The target was a glutaredoxin domain-containing protein from a tailed bacteriophage of the class Caudoviricetes.

Target sequence: MSYLVYGKENCKFCTAAKNLLDAKGKKYTYKQIGVDTTKEELLEFCQEFGVIPRTVPQIFCDSFGEMDYIGGFEELEKAIKFDI

The binder was an antibody Fv with a heavy chain (HC) and a light chain (LC).

Starting sequences: VH: QVQLVQSGAEVKKPGSSVKVSCKASGGTFILSIFSWVRQAPGQGLEWMGWIRVIPGNTNYAQKFQGRVIITADESSNTAYMELNSLKSEDTAVYYCAKTIKIEEIIGGLLYKSLSEIWGQGTMVTVSS VL: DIVLTQTPLSLPVSLGDQASISCRSSQSYKFSNGDTLLHWYLQKPGQSPKLLIYKVSNRASGVPDRFSGSGSGTDFTLKISRVEAEDLGVYFCSQKGKGLITTFGAGTKLELK

Computed backbone of the complex, before any changes:
Amino acid sequence: MSYLVYGKENCKFCTAAKNLLDAKGKKYTYKQIGVDTTKEELLEFCQEFGVIPRTVPQIFCDSFGEMDYIGGFEELEKAIKFDI
Amino acid sequence: QVQLVQSGAEVKKPGSSVKVSCKASGGTFILSIFSWVRQAPGQGLEWMGWIRVIPGNTNYAQKFQGRVIITADESSNTAYMELNSLKSEDTAVYYCAKTIKIEEIIGGLLYKSLSEIWGQGTMVTVSS
Amino acid sequence: DIVLTQTPLSLPVSLGDQASISCRSSQSYKFSNGDTLLHWYLQKPGQSPKLLIYKVSNRASGVPDRFSGSGSGTDFTLKISRVEAEDLGVYFCSQKGKGLITTFGAGTKLELK
């Protein structure tokens, strides 16, 4: 099980998401838009799950071989409380 | 043990609305996708839509777009499906379902798999 | 929407037989992570559907190993190596496409001769 975080440079909530995952010992992959992926690739990926990405970060969790959409930082905080 | 318990059977007149509840117990409600599927008497399964409890977004089958509203209430661990402008062809059993994650230790080894839990179904009869 | 065509619609068997059920999709859909979200369900009379196979070939928890799924592209198969009485009922395939929009096949009734 691991998290997938899409973000930008100079994004406080993207940094907060990484810090939270690090503090809770969660495995994650960070993809920086414009470096590791494109906006177009992010849009297409989110649309597979019925999501329109309007902000960063965009956070997914790969659990039991199924990709789940979590949301942004606030949604991640809520998910982490339930030890996801 | 995860269970989904749905509200009781309903008899409705054409043009009215129905709201079926699906209460989850014994599991994690957060990060759940609840799907609603119906089955007319003697017929197959028909997907209506889903809700992702967090952040609350939905997607509906085109056939039901504009008539169906799927919601979730975190405080009561309950998902809802409301179908408006009922017609006789809406007579069906309505099911809620969610995926569950299973971890088992067998012979000292951890096994991870998926399953689904379905509610018992709610019969909605639309007749004049 | 993806249209799923199941064959046969009725499959008479004797207990102990092998059984094979086909599901053909109108289009191939693979998620960007490589997944095909094609699933198989069994519905016994008077009961809710039960997940048997997820993602083409993975058995759900508690499903006996006499059930197996296979396929790729648009052609998928559920096999039962030795039919038991508790296996009788209606089998449905389903597929999730873009946006997790879901469709079901019409069903295959597995019944005694």

The site spanned a helix and loop around Gln47 to Gly50, a strand region from Ser63 to Ile70, and the C-terminal helix and tail from Glu75 to Ile84. Residues without an HC or LC label are the target's, and numbering is sequential along each chain, not by an antibody scheme. All structures and binding outcomes here were computed, not measured. Each round edited the reference, meaning the best design so far, and was compared with it.

Round 1 put methionine in place of HC Leu31, a CDR-H1 residue that packed on Ala79 and Ile84. Here the edit kept predicted binding steady. Methionine reached the same residues, apparently an even trade of nonpolar side chains, and the starting design remained the reference.

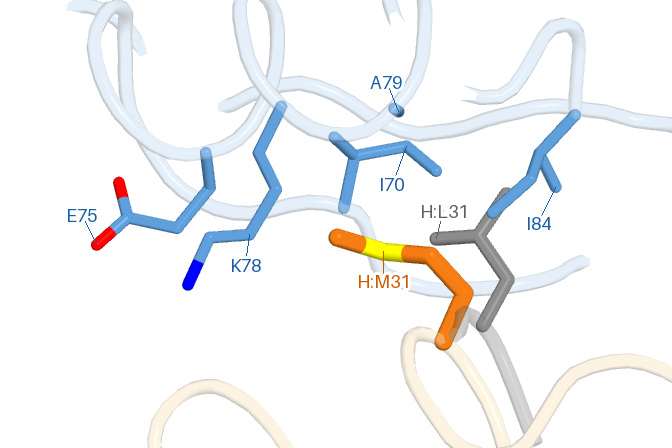
Methionine in place of HC Leu31 near Ala79 and Ile84, with the old side chain gray, the new one orange and target residues blue. Only one of the repeated predictions is pictured each time, with dashes for its possible hydrogen bonds; the discussion ignores those that don't recur across predictions.

Round 2 tried isoleucine in place of HC Leu114, which lay against Phe64 and Glu66 from CDR-H3. Its effect on binding was evaluated, and the prediction was neutral. Isoleucine only grazed those residues, suggesting that a snug fit mattered little there. Leucine stayed.

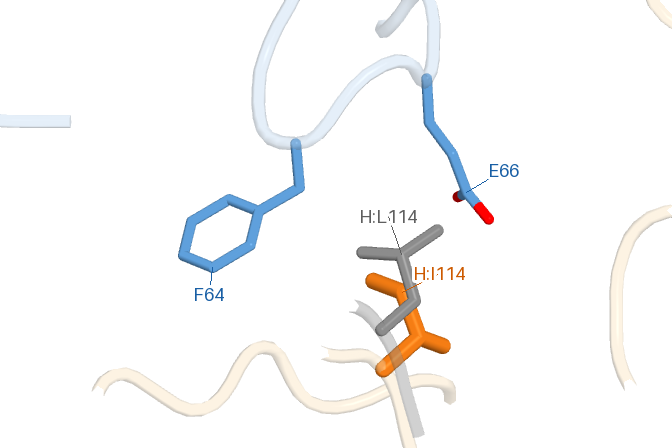
Isoleucine in place of HC Leu114, with Phe64 and Glu66.

Round 3 placed tryptophan at HC Lys112, another CDR-H3 residue resting on Phe64. Our model suggested that this hindered recognition of the target. Tryptophan still met Phe64, but HC Glu103 and HC Leu114 lost their contact with it. The bulky ring may have crowded its neighbours in a way that slender lysine did not, and it was dropped.

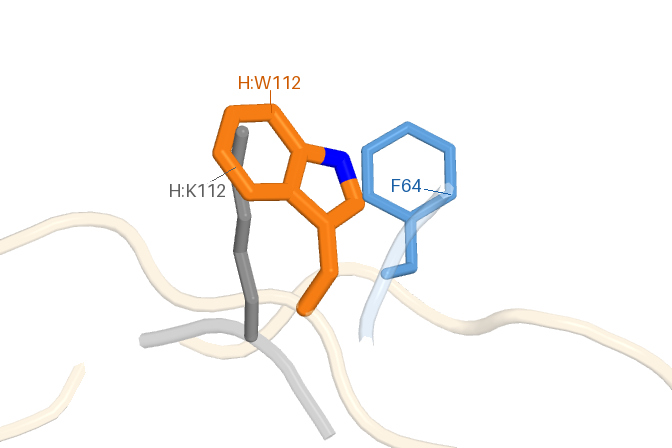
Tryptophan in place of HC Lys112, with Phe64.

Round 4 tested glutamate in place of HC Ile30, which packed on Lys78 and Phe82 from CDR-H1. The variant was predicted to bind about as well. Glutamate kept the Phe82 contact but formed no salt bridge with Lys78, so its charge seemed to add nothing. Isoleucine was retained.

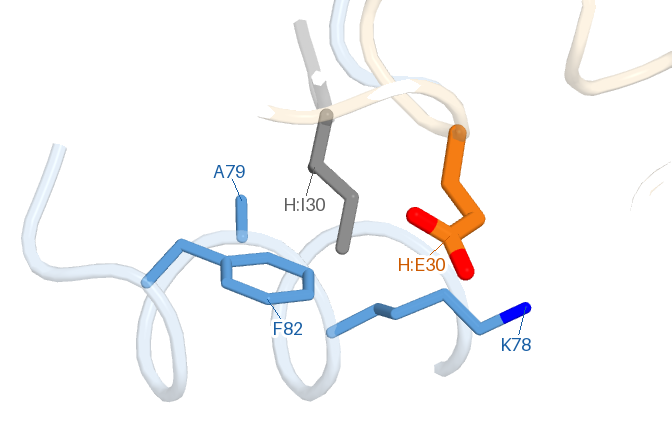
Glutamate in place of HC Ile30, with Lys78, Ala79 and Phe82.

Round 5 combined valine in place of HC Leu31, on Ala79 and Ile84, with leucine in place of HC Glu103, on Phe64. Taken together, the edits appeared binding-neutral in the model. Valine touched Asp68 instead, leucine stayed on Phe64, and HC Ile30 left Lys78. Both edited positions seemed tolerant, and neither edit was kept.

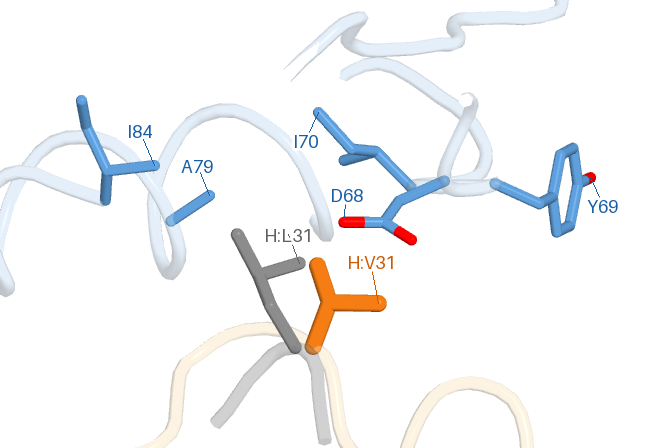
Valine in place of HC Leu31, with Asp68, Ala79 and Ile84.

Round 6 put glycine in place of HC Ser115, which had no steady contact, and methionine in place of LC Leu100, a CDR-L3 residue that packed on Phe49 and shared a backbone hydrogen bond with Glu48. Here the pair left predicted binding level. Methionine preserved both interactions. LC Asn33 gained Met67 and LC Leu37 gained Glu66, perhaps offsetting a lost salt bridge between HC Lys101 and Asp68. The reference stood.

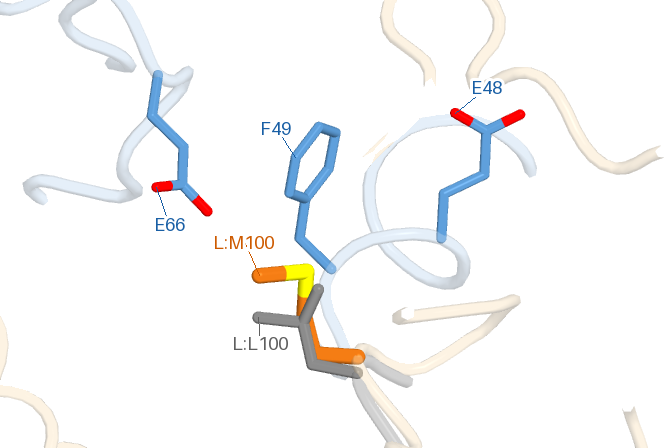
Methionine in place of LC Leu100, with Glu48, Phe49 and Glu66.

Round 7 introduced aspartate in place of HC Ile30, on Lys78 and Phe82, and phenylalanine in place of HC Leu114, on Phe64 and Glu66. The computed call on binding was neutral. Aspartate merely brushed Ile84, while the new ring lay on Gly65 and Glu66. HC Phe29 picked up Phe82, possibly compensating for the isoleucine. Neither edit went forward.

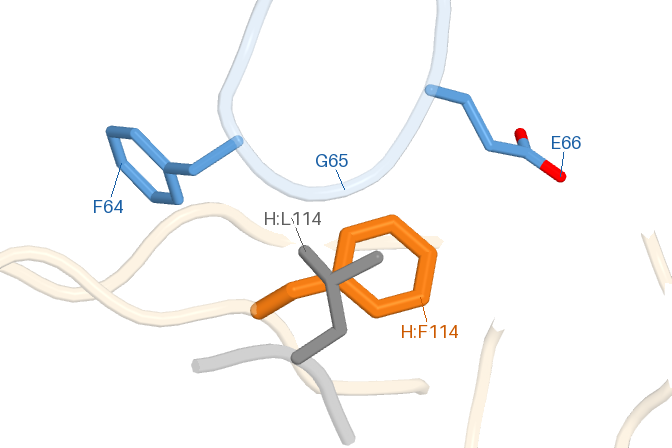
Phenylalanine in place of HC Leu114, with Phe64, Gly65 and Glu66.

Round 8 reversed a charge, with arginine in place of HC Glu103, which leaned on Phe64. Our model suggested no effect on recognition. Arginine kept that packing and added a hydrogen bond to the Asp83 backbone. Since glutamate, leucine and arginine all reached Phe64, charge probably mattered little at this position. Glutamate remained.

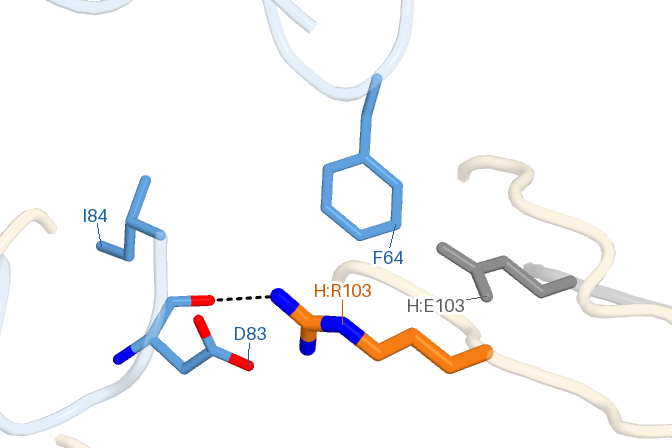
Arginine in place of HC Glu103, with Phe64, Asp83 and Ile84.

Round 9 edited CDR-L1, with tryptophan in place of LC Tyr29, which grazed Glu48, and tyrosine in place of LC Phe31, which packed on Glu48 and Phe49. The variant was expected to bind about equally well. Tryptophan settled on Glu48, tyrosine kept the old contacts, and HC Ile30 lost Lys78. The extra aromatic surface brought no evident net benefit, and the reference was unchanged.

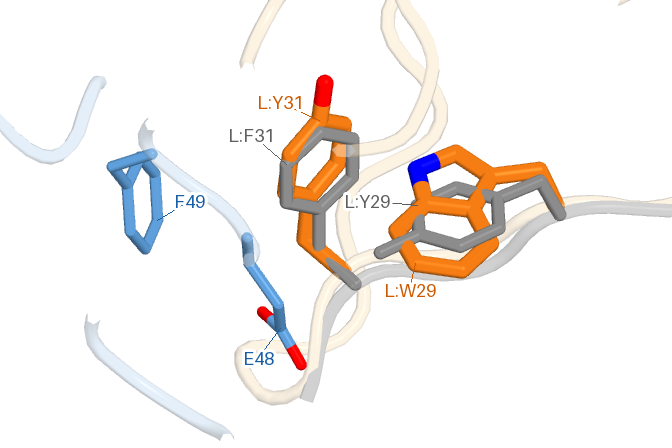
Tryptophan in place of LC Tyr29 and tyrosine in place of LC Phe31, with Glu48 and Phe49.

Round 10 tried lysine in place of LC Tyr29, at the fringe of Glu48. Taken on its own, the edit appeared neutral for predicted binding. Lysine formed a salt bridge with Glu48, but the backbone hydrogen bond from LC Leu100 to that residue disappeared. One polar interaction may simply have replaced another, and the edit was set aside.

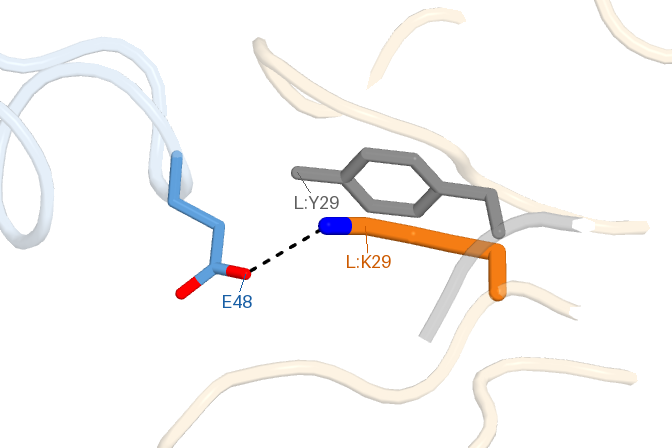
Lysine in place of LC Tyr29, with Glu48.

Round 11 put isoleucine in place of HC Thr28, a CDR-H1 residue with no steady target contact. Here the edit raised predicted binding. Isoleucine packed on Phe82, likely extending the nonpolar cover that HC Ile30 and HC Leu31 gave the target's C-terminal end. This design became the reference.

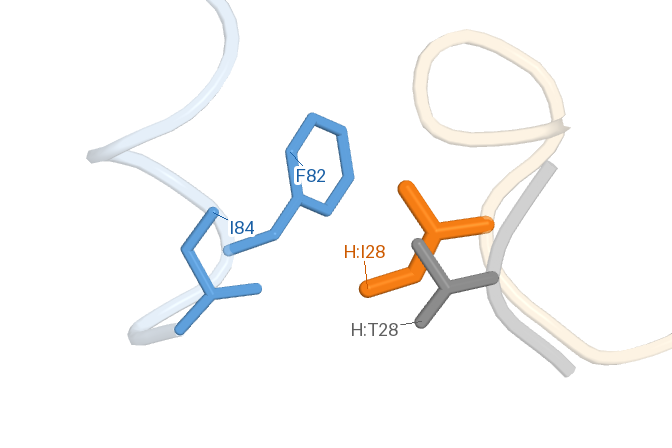
Isoleucine in place of HC Thr28, with Phe82 and Ile84.

Round 12 paired leucine in place of HC Ile28, on Phe82, with alanine in place of HC Ile54, which packed on Glu75 from CDR-H2. The pair's computed effect on binding was unfavorable. Leucine still reached Phe82, but alanine held no steady contact. HC Pro55 also lost Tyr69 and Glu75, and HC Ile30 lost Lys78, although LC Phe31 gained Phe49. A loosened CDR-H2 was a plausible cause, but the edits were not separated. Both were discarded.

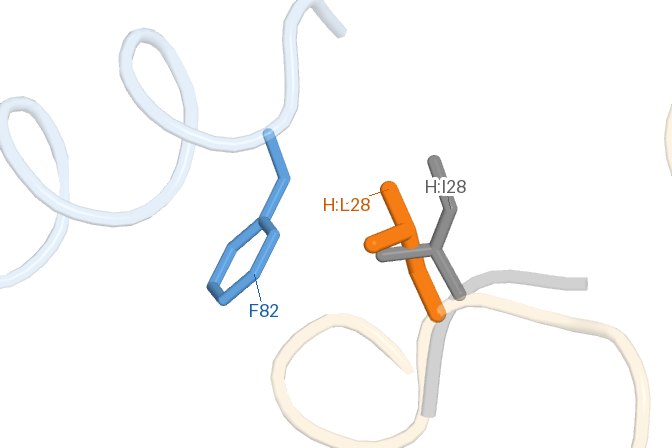
Leucine in place of HC Ile28, with Phe82.

Round 13 tested tyrosine in place of LC Gly99, whose backbone hydrogen-bonded to the backbones of Gln47 and Glu48. Our model suggested that recognition was essentially unaffected. Tyrosine kept the Gln47 backbone bond, gave up the one to Glu48, and added a further hydrogen bond to Gln47 and packing on Gln47 and Gly50. HC Asn59 reached Gly50 and LC Leu100 packed on Glu48, but HC Lys101 lost Ser63 and Phe64, and HC Glu103 also left Phe64. Gains and losses seemed to cancel, so glycine stayed.

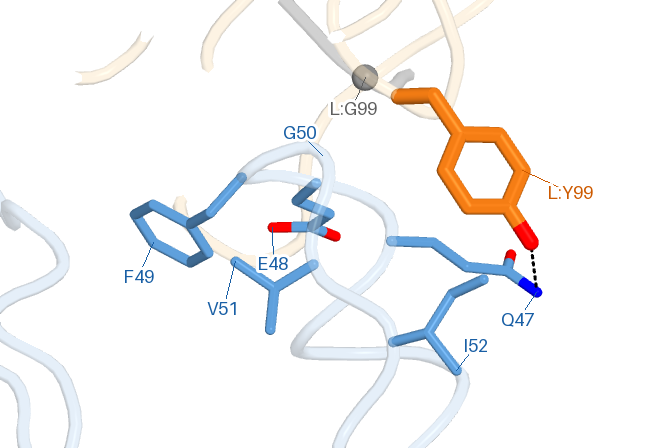
Tyrosine in place of LC Gly99, with Gln47, Glu48 and Gly50.

Round 14 put lysine in place of HC Leu31, on Ala79 and Ile84, and threonine in place of HC Ile54, on Glu75. The variant was predicted to bind the target worse. Lysine lay against Ile70 and Ile84, threonine still touched Glu75, and HC Ile28 moved from Phe82 to Ile84. A charge among nonpolar residues or the smaller side chain at HC position 54 could have been responsible. Neither edit was kept.

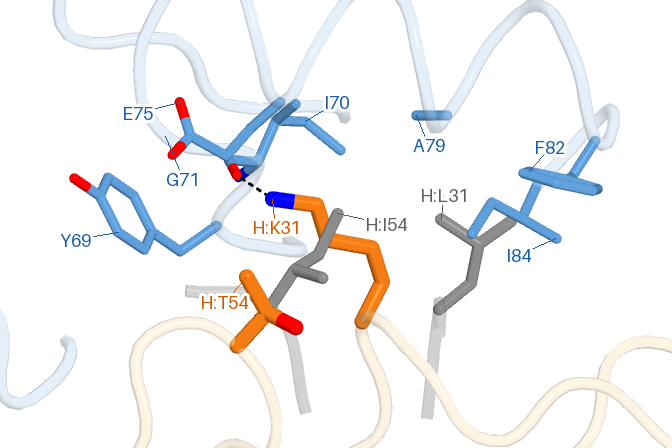
Lysine in place of HC Leu31 and threonine in place of HC Ile54, with Ile70, Glu75, Ala79 and Ile84.

Round 15 tried serine in place of HC Lys101, a CDR-H3 residue that hydrogen-bonded to Ser63, packed on Phe64 and formed a salt bridge with Asp68. Taken on its own, the edit appeared to disfavor binding strongly in the model. Serine managed only a hydrogen bond to the Ser63 backbone, and HC Pro55 lost Glu75. New contacts from HC Ile28 to Ile84 and LC Phe31 to Phe49 did not make up for this. Rounds 6 and 13 had tolerated losing some of the lysine's interactions, so removing its reach and charge together was the likely cost. Lysine was retained.

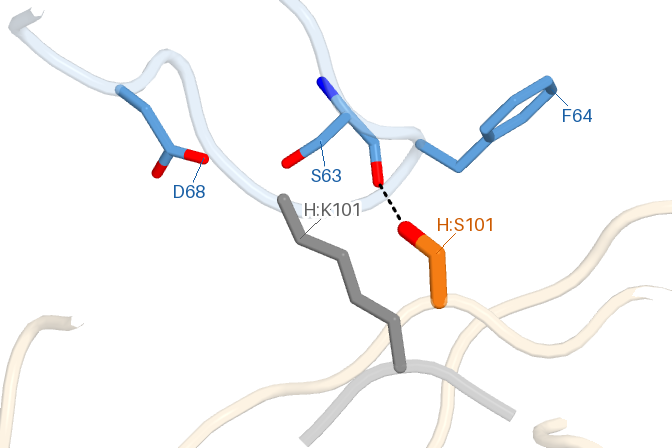
Serine in place of HC Lys101, with Ser63, Phe64 and Asp68.

Round 16 placed asparagine at LC Lys55, a CDR-L2 residue that lightly touched Gly65 and Glu66. Here the edit lowered predicted binding. Asparagine only skimmed Glu66. So small a change in contact explained little, though the positive charge may have complemented the acidic Glu66 even without close packing. The edit was dropped.

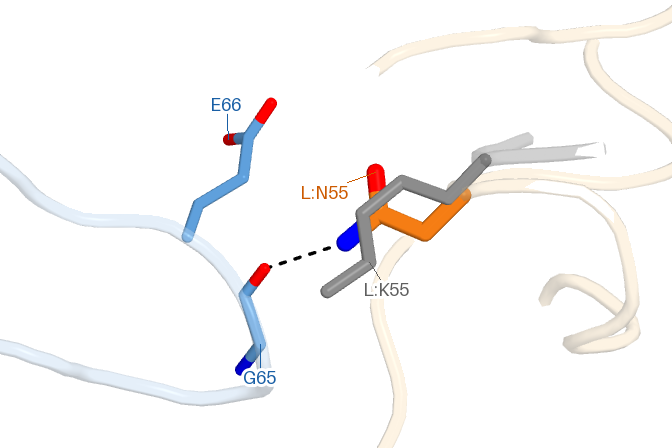
Asparagine in place of LC Lys55, with Gly65 and Glu66.

Round 17 combined threonine in place of HC Ser113, which grazed Phe64 from CDR-H3, with tyrosine in place of LC Phe31, then packed on Glu48. The pair was evaluated for binding, and the prediction was favorable. Both new residues kept their predecessors' contacts and LC Leu100 lost Phe49, so the contacts did not account for the gain. Neither edit could be credited alone, and both entered the reference.

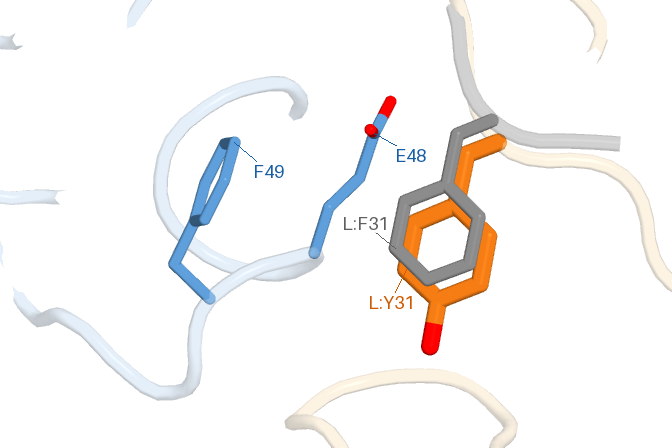
Tyrosine in place of LC Phe31, with Glu48 and Phe49.

Round 18 put glutamine in place of HC Ile33, a CDR-H1 residue without steady contact, and phenylalanine back in place of LC Tyr31, on Glu48. Our model suggested that recognition stayed about the same. Glutamine made no steady contact either, while phenylalanine packed on Glu48 and Phe49, and LC Leu100 regained Phe49. This hinted that the tyrosine hydroxyl was dispensable, though the accompanying edit left that uncertain. The reference was kept.

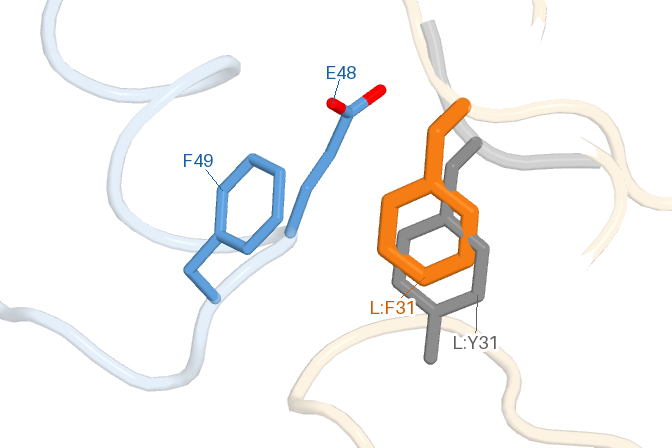
Phenylalanine in place of LC Tyr31, with Glu48 and Phe49.

The best design overall came from round 17 and carried isoleucine in place of HC Thr28, threonine in place of HC Ser113 and tyrosine in place of LC Phe31. It was predicted to bind better than the starting design, with a confidently modelled interface.

Final sequences: VH: QVQLVQSGAEVKKPGSSVKVSCKASGGIFILSIFSWVRQAPGQGLEWMGWIRVIPGNTNYAQKFQGRVIITADESSNTAYMELNSLKSEDTAVYYCAKTIKIEEIIGGLLYKTLSEIWGQGTMVTVSS VL: DIVLTQTPLSLPVSLGDQASISCRSSQSYKYSNGDTLLHWYLQKPGQSPKLLIYKVSNRASGVPDRFSGSGSGTDFTLKISRVEAEDLGVYFCSQKGKGLITTFGAGTKLELK

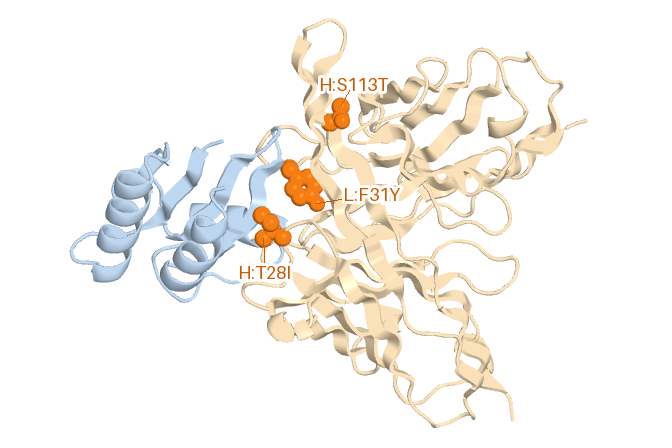
The final complex, with the target pale blue, the binder pale orange and side chains that differ from the start as orange spheres.

The predictions favored a long, positively charged side chain at HC position 101, spanning Phe64 and Asp68, and another lysine at LC position 55, which formed a salt bridge with Glu66 in the final model. At the target's C-terminal end they favored nonpolar cover, with HC Ile28 on Phe82, the only single edit to improve predicted binding, and HC Leu31 on Ala79 and Ile84. The preferred design also kept HC Ile54 on Glu75, HC Arg52 against Tyr69 and the Phe49 backbone, an aromatic LC residue 31 on Glu48, and hydrogen bonds from LC Ser32 to Glu48 and from LC Gly99 to Gln47 and Glu48. HC positions 30, 103 and 114 appeared forgiving, and added polar bonds did not by themselves help. The predictions argued against short, neutral replacements for HC Lys101 or LC Lys55 and against tryptophan at HC position 112. Less certainly, because these came in pairs, they disfavored shrinking HC Ile54 or putting lysine at HC position 31.